# Fitting a minibinder to a glucose-family IIA protein

The surface covered by this 63-residue helical minibinder was a patch of largely hydrophobic β-strands, bordered by loops and short helices carrying several acidic side chains. It belonged to a glucose-family IIA component of the phosphotransferase system (PTS) from Eubacteriales.

Target sequence: MFGFGKKKEIKAKEFNAVISGKSIDLSEVKDDMFSSRALGKGMAVIPTSDEIVSPCDGKVVMVAETKHAIAIENDEGIQVLIHIGLDTVNLNGKGFEVFCKAGDEVKNGKVIAKVDRDFLRKENISDVTMMVVVEPNGRNIIECNNKQDVQAGSSVLIKYE

Starting binder: MPALTRRKRSRAENLALFERIRREFEGDGPPTEAQRKFSELAARPVAEAAGIDEQLLEDFLRQ

In silico complex, binder last:
Amino acid sequence: MFGFGKKKEIKAKEFNAVISGKSIDLSEVKDDMFSSRALGKGMAVIPTSDEIVSPCDGKVVMVAETKHAIAIENDEGIQVLIHIGLDTVNLNGKGFEVFCKAGDEVKNGKVIAKVDRDFLRKENISDVTMMVVVEPNGRNIIECNNKQDVQAGSSVLIKYE
Amino acid sequence: MPALTRRKRSRAENLALFERIRREFEGDGPPTEAQRKFSELAARPVAEAAGIDEQLLEDFLRQ
Repeated sequence: MFGFGKKKEIKAKEFNAVISGKSIDLSEVKDDMFSSRALGKGMAVIPTSDEIVSPCDGKVVMVAETKHAIAIENDEGIQVLIHIGLDTVNLNGKGFEVFCKAGDEVKNGKVIAKVDRDFLRKENISDVTMMVVVEPNGRNIIECNNKQDVQAGSSVLIKYE
Repeated sequence: MPALTRRKRSRAENLALFERIRREFEGDGPPTEAQRKFSELAARPVAEAAGIDEQLLEDFLRQ
């Protein structure tokens, strides 16, 4: 019954890191739209990897046409926005691959996108990646594991009650 | 002021946020319908905090 890592098959009330790297508080993101939490509570990661994964079991709500942002909803109606990099809308999809579309079912840890961080670096564009809860569906949102080395799909960044 | 205070924003501050969201998710050109829907999704927390309904939100984002 007890398993290593995720215990039992009941759904944890959590959202995991979407990219591996070093977690930082949203207040450290150099963009007031995110750092003010105007879009919601969340966490950011300074990435060490190019793969973006789903933070939960759920469904893809939307994929930005410029591929820099993806919204996912879990089965409790909580929606998160994954925003890859800063000012990345202006790349018009260059440097991004997306492996999902609106309506797709996803499991926690499924690779849903890839960002070419070498390209972003060459363009002098920050690769910091944010996950913000844009629809908390009445739940209390708790930000976790700030200033840690985190692994995509494994490390918890958000809990909710 | 830092976001952690959760201070009520003025009408002007909310309009500036909506413009920032539009630019971030729609870019500088004429938006497609899909881009408009994404900016609406991203703007929901701002609208909810401001007490702005869905119709008024769509009107703001169309500017």

All structures and binding outcomes here were computed, not measured. A script made each variant from the baseline, meaning the best design up to that point.

Initially, the binder's first helix set E24 against target H68 and H83, and F25 against target A69, L81 and H83. Its second helix laid F38 and L41 across the strands.

## The N-terminal loop and the second helix

The first substitution, T5→S, changed a loop residue with no lasting target contact. The variant was a far better predicted binder and became the baseline. S5 made no steady contact either, but the pose shifted: binder R9 and R23 gained hydrogen bonds to target S36 and N90, respectively, and binder L17 moved from target A38 to M33. The contacts did not explain why removing a methyl group caused this.

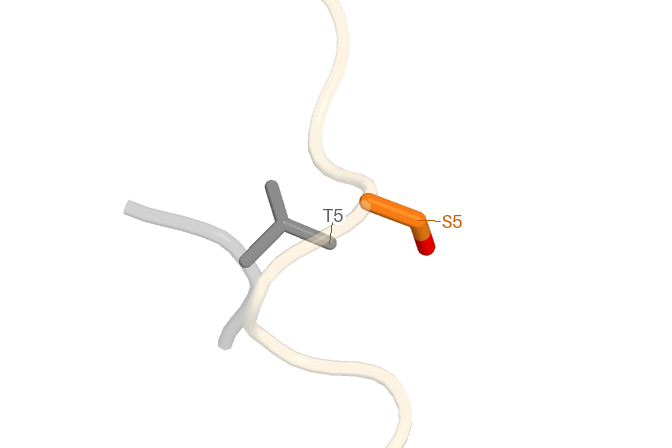
T5→S, with no target residue near enough to draw; close-ups show old side chains in gray, new ones in orange and target residues in blue. Here and below, any dashes link polar atoms that lie close in one sampled model; some don't hold up in repeat predictions, and the text doesn't count them.

Next, A43→M, P45→R and A49→F arrived together in the second helix, where only the proline had grazed the target, at A38. The variant ranked better, and all three were carried forward. R45 packed against target V134, hydrogen-bonded to its backbone and formed a salt bridge with target E135. F49 covered target S36, R37 and A38, while M43 found no partner. The new contacts, or relieving the helix of a proline, may have helped, but no substitution was isolated.

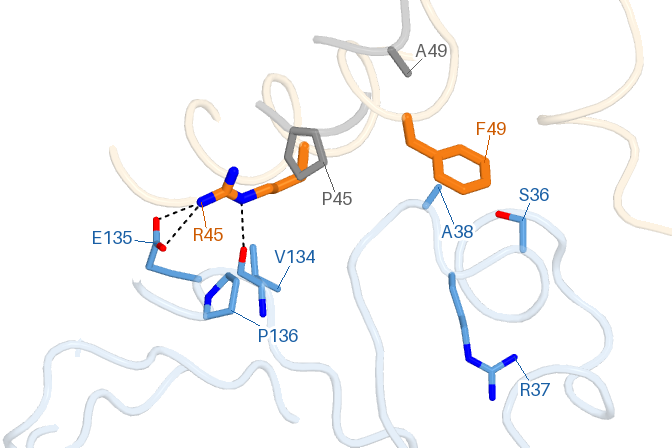
P45→R and A49→F with target S36–A38 and V134–P136.

## Around the target's histidines and strands

R23→Y replaced a first-helix arginine that lay against target V89 and hydrogen-bonded to target N90. It was predicted to be neutral, and the baseline stood. Tyrosine kept only the packing, suggesting that the hydrogen bond mattered little.

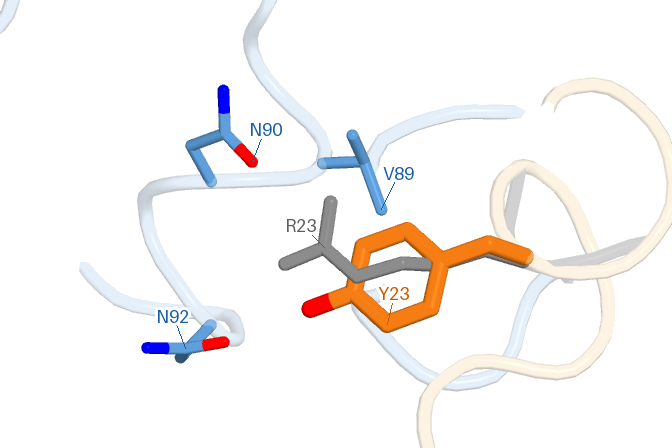
R23→Y beside target V89, N90 and N92.

Binder E24 hydrogen-bonded to target H68 and H83 and rested on target V89. With E24→Q, the design ranked about the same. Glutamine preserved all these contacts, so the negative charge appeared unnecessary.

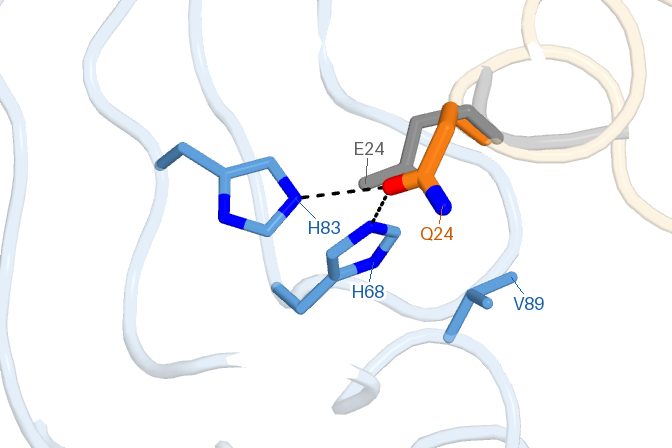
E24→Q among target H68, H83 and V89.

In the second helix, Q35→F replaced a glutamine that touched target M62 and E65 and hydrogen-bonded to both E65 and the target's V63 backbone. This variant ranked far worse. The ring lay along target M62 through E65 without those bonds, and binder F25 lost its backbone hydrogen bond to target E65. Hydrophobic bulk probably could not replace an amide matched to these polar groups.

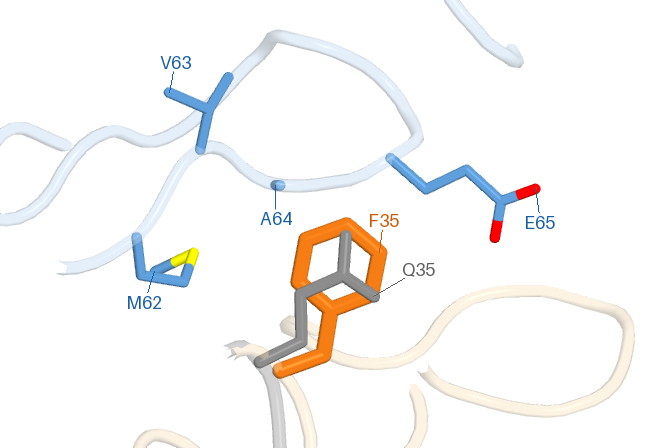
Q35→F against target M62, V63, A64 and E65.

R23→M revisited the arginine contacting target V89 and N90. The ranking hardly moved. Methionine only brushed V89, implying that even the packing here was dispensable.

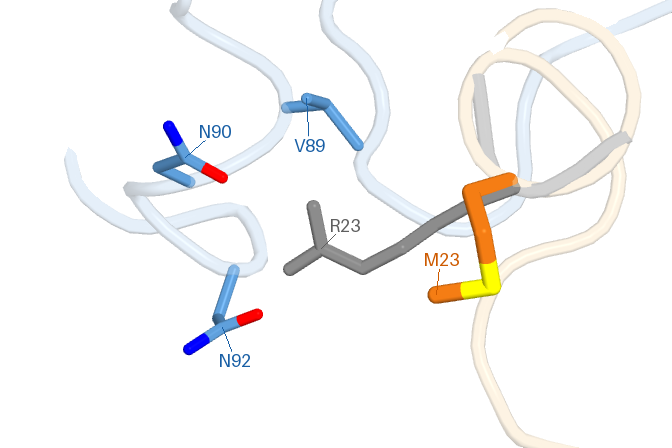
R23→M near target V89, N90 and N92.

L41→Y enlarged a second-helix residue resting on target V134. The variant was neither a better nor a poorer predicted binder. Tyrosine hydrogen-bonded to target E135 and the V134 backbone, but binder R45 lost its salt bridge to E135, so gain and loss may have cancelled.

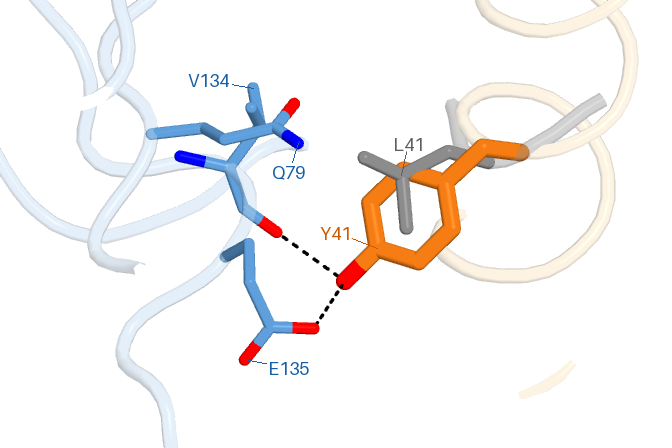
L41→Y with target Q79, V134 and E135.

## The rim and the histidine patch

One variant combined L4→R, A47→V and F49→E. Binder L4 had skimmed target D32, S36 and A38, A47 had no steady partner, and F49 had covered target S36 through A38. The combination was predicted to be neutral. R4 sat near the like-charged target R37, and E49 retained only target A38. Binder R9 gained a salt bridge to target D32 and a hydrogen bond to target S36, perhaps compensating.

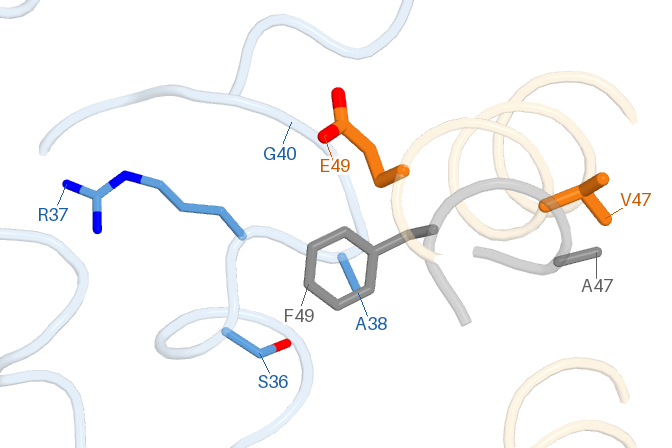
F49→E and A47→V with target S36, R37, A38 and G40.

E24→A removed the carboxylate that bonded to target H68 and H83. The design ranked level with the baseline. Alanine kept the backbone hydrogen bond to H68, which suggested that the side-chain bonds were optional.

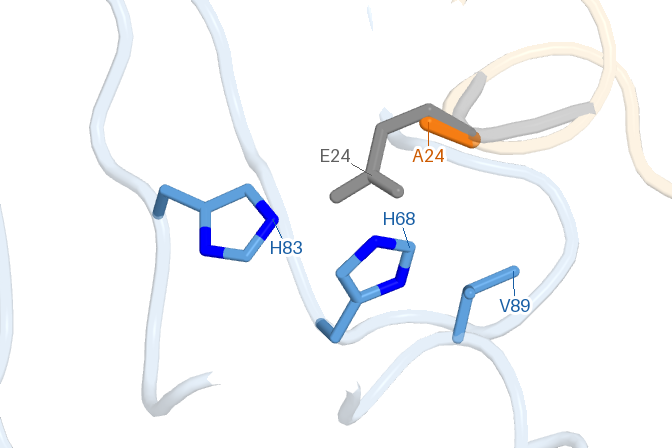
E24→A facing target H68, H83 and V89.

A3→R, E24→F and Q35→F together altered a faint contact with target D32, the bonds to the histidines, and the bonds to target V63 and E65. The result was a far poorer predicted binder. R3 remained peripheral, F24 nestled against target M33, F34 and H83, and F35 touched only target M62. Binder F25 again lost its backbone bond to target E65. Given its effect alone, Q35→F was the likeliest cause.

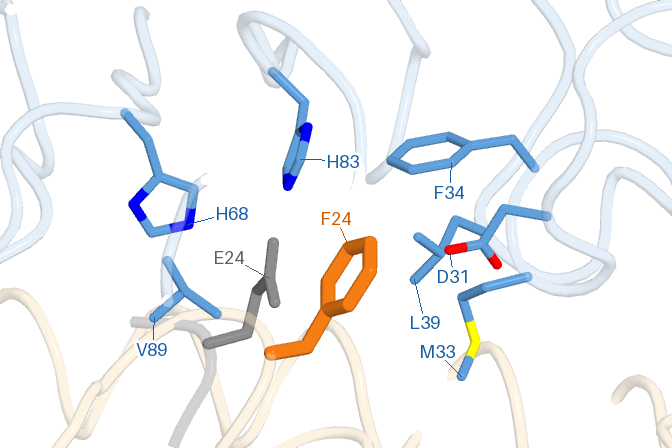
E24→F amid target residues including M33, F34, H68 and H83.

## Along the second helix and its neighbors

M43→L changed a residue without a stable target contact and was predicted to be neutral. Leucine stayed clear of the target too, probably explaining the indifference, although binder F25 lost its contact with target A69.

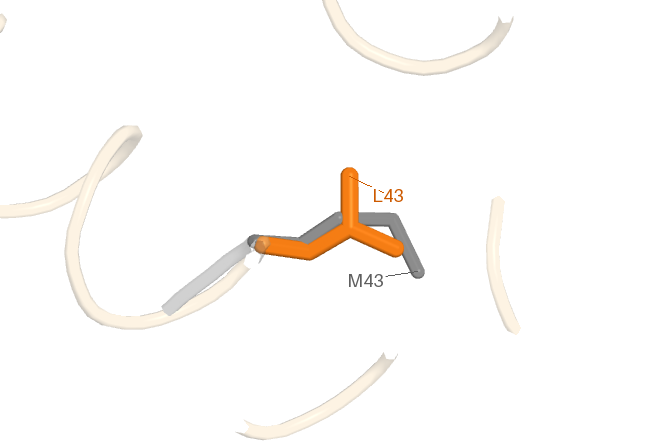
M43→L, with no target residue close enough to show.

L4→A, F49→Y and Q55→E changed the lightly touching loop leucine, the ring over target S36 through A38, and a third-helix residue away from the interface. The ranking was essentially unchanged. Neither A4 nor E55 engaged the target. Y49 hydrogen-bonded to the backbone of target S36 but left R37, possibly an even trade.

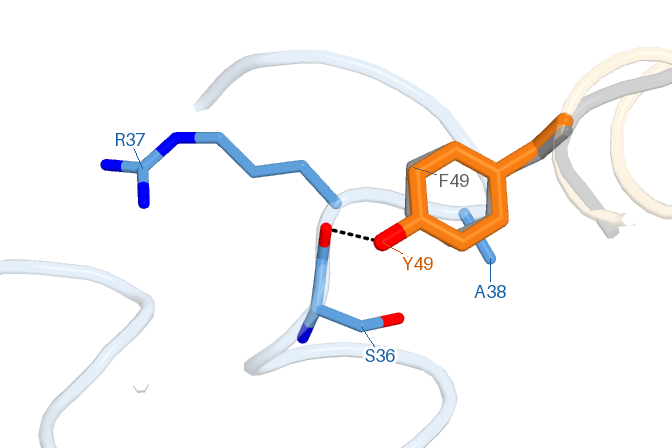
F49→Y over target S36, R37 and A38.

Q35→D, L41→H and F49→V replaced residues contacting, respectively, target M62, V63 and E65, target V134, and target S36 through A38. The set was predicted to be deleterious. D35 bonded to the backbone of target E65 but put a negative charge near that glutamate. H41 bonded to target E135, while V49 lost touch. Binder F25 and R45 also lost their bonds to the target backbone. The shorter, repelling aspartate was a plausible culprit, though it was not tested alone.

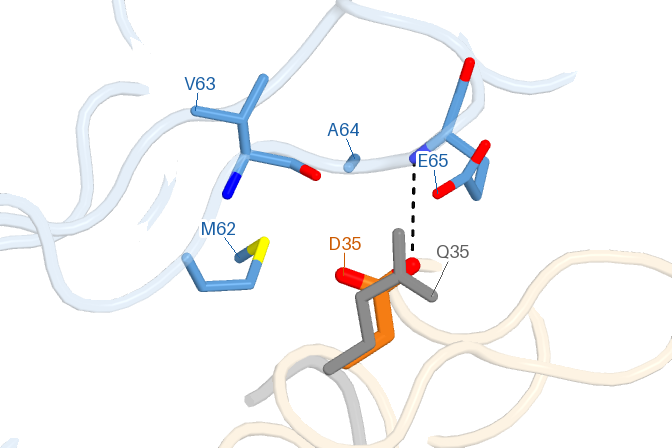
Q35→D alongside target M62, V63, A64 and E65.

R23→I, E24→H and R45→M exchanged the side chains that bonded to target N90, to target H68 and H83, and to target V134 and E135. This variant ranked worse. I23 disengaged, H24 still bonded to both histidines, and M45 lay against target L39 and V134 without polar bonds. Binder R20 also lost target D31 and M33. Since positions 23 and 24 had tolerated other substitutions, suspicion fell on R45→M, without proof.

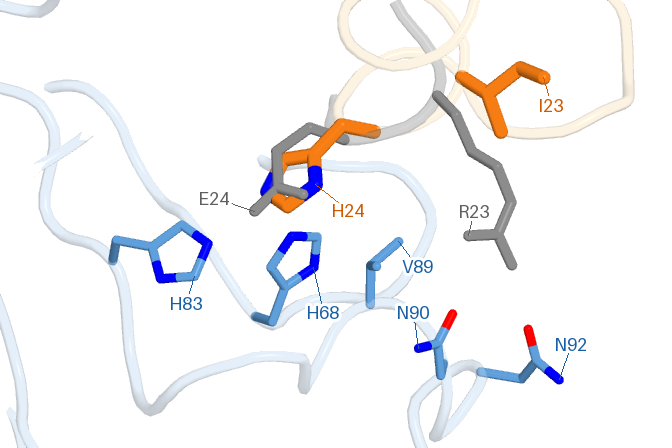
E24→H and R23→I with target H68, H83, V89, N90 and N92.

## The target's D31–A38 edge and the binder's outer surface

L4→I, L17→H and L41→H replaced three leucines: the first grazed target D32, S36 and A38, the second grazed target M33, and the third rested on target V134. The variant was a comparable predicted binder. I4 gained packing and a backbone hydrogen bond at target D32, H17 settled on M33, and H41 bonded to the V134 backbone. Binder R45 lost its salt bridge, which may have offset these gains.

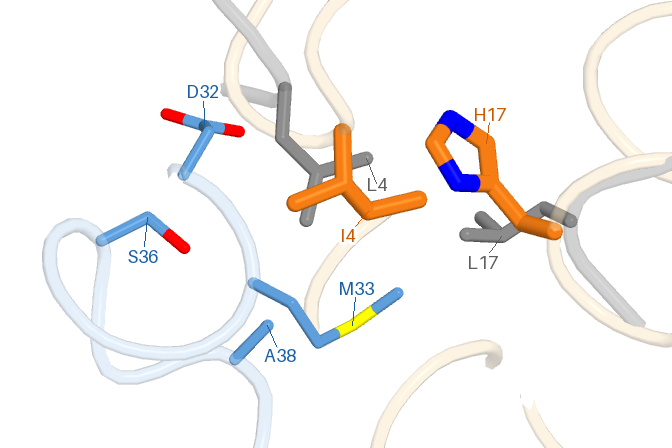
L4→I and L17→H near target D32, M33, S36 and A38.

L4→K put a charge where leucine had skimmed that same edge. It was predicted to be neutral. Lysine made no persistent contact, consistent with a loop position that contributed little.

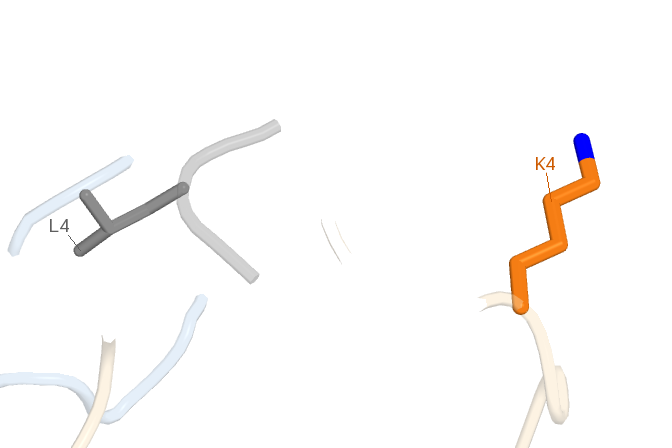
L4→K, with the old binder overlaid on the new pose and no target residue near enough to draw.

In the first helix, R20→L removed an arginine that formed a salt bridge with target D31 and leaned on target M33. The design ranked much as before. Leucine made neither contact, but binder L4 and V46 now touched M33, perhaps filling in.

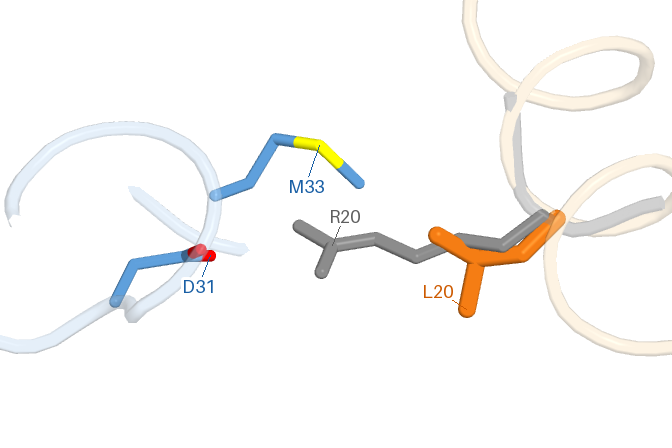
R20→L beside target D31 and M33.

E19→R, E48→R and A50→V changed three helical residues that lacked steady target partners. Together they were predicted to be neutral, presumably because the replacements also stayed off the target. Binder R45 traded its salt bridge for packing against target L39 and P136.

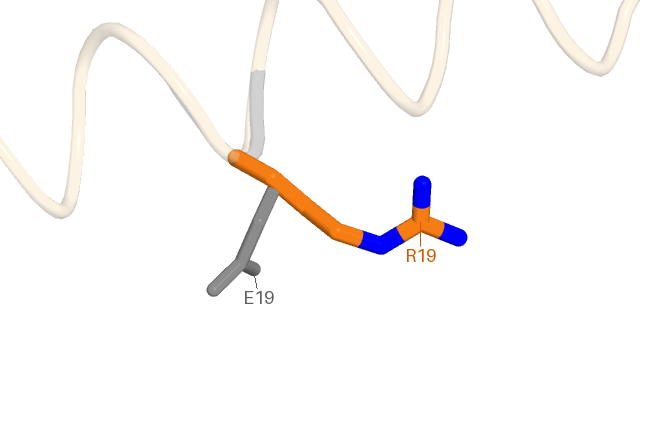
E19→R, with no target residue within drawing range.

F49→Y, on its own, added a hydroxyl to the ring covering target S36, R37 and A38. It ranked on a par with the baseline. Tyrosine still covered S36 and A38, so the two rings seemed interchangeable.

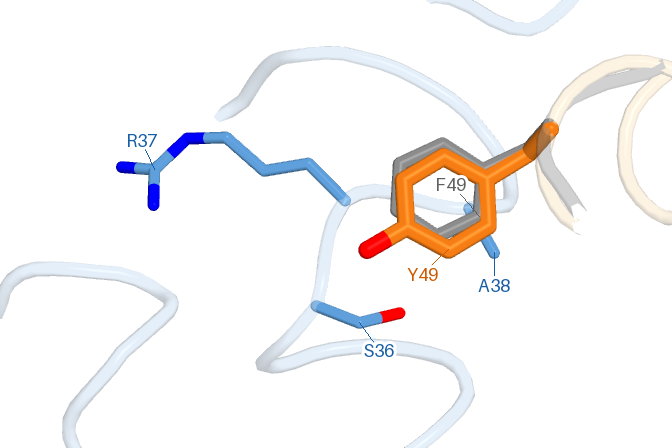
F49→Y next to target S36, R37 and A38.

## What this surface wanted from a binder

The best design carried T5→S, A43→M, P45→R and A49→F. It was a far better predicted binder than the start, with a confidently modelled interface.

Final binder: MPALSRRKRSRAENLALFERIRREFEGDGPPTEAQRKFSELAMRRVAEFAGIDEQLLEDFLRQ

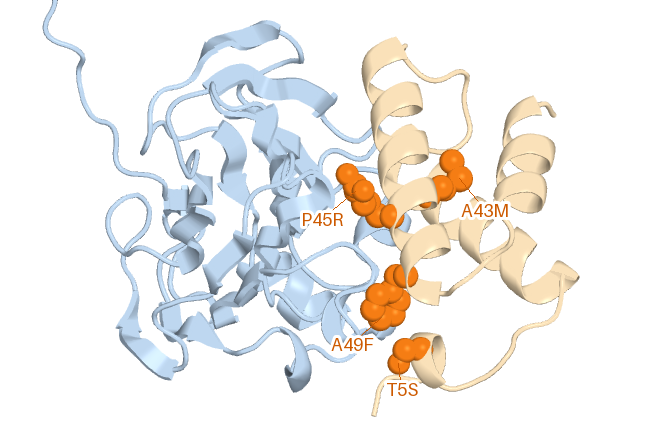
The final complex, with the target in pale blue, the binder in pale orange and side chains differing from the start as orange spheres.

The predictions favored a hydrophobic center flanked by hydrogen bonds to the target's backbone. Binder F25 and F38 covered target M62, L81 and their neighbors, although neither was varied. The clearest preference was for glutamine at binder position 35, bonding to target V63 and E65. Phenylalanine there was a choice to avoid, and probably aspartate too; both coincided with the loss of F25's backbone bond.

Serine was favored over threonine at binder position 5, for unclear reasons. Arginine appeared preferable at 45, likely more for its bond to the target's V134 backbone than for its salt bridge, which several neutral variants lost. Binder positions 4, 20, 23, 24, 41, 43 and 49 tolerated substitutions, and the extra contacts that some of those made brought no predicted gain.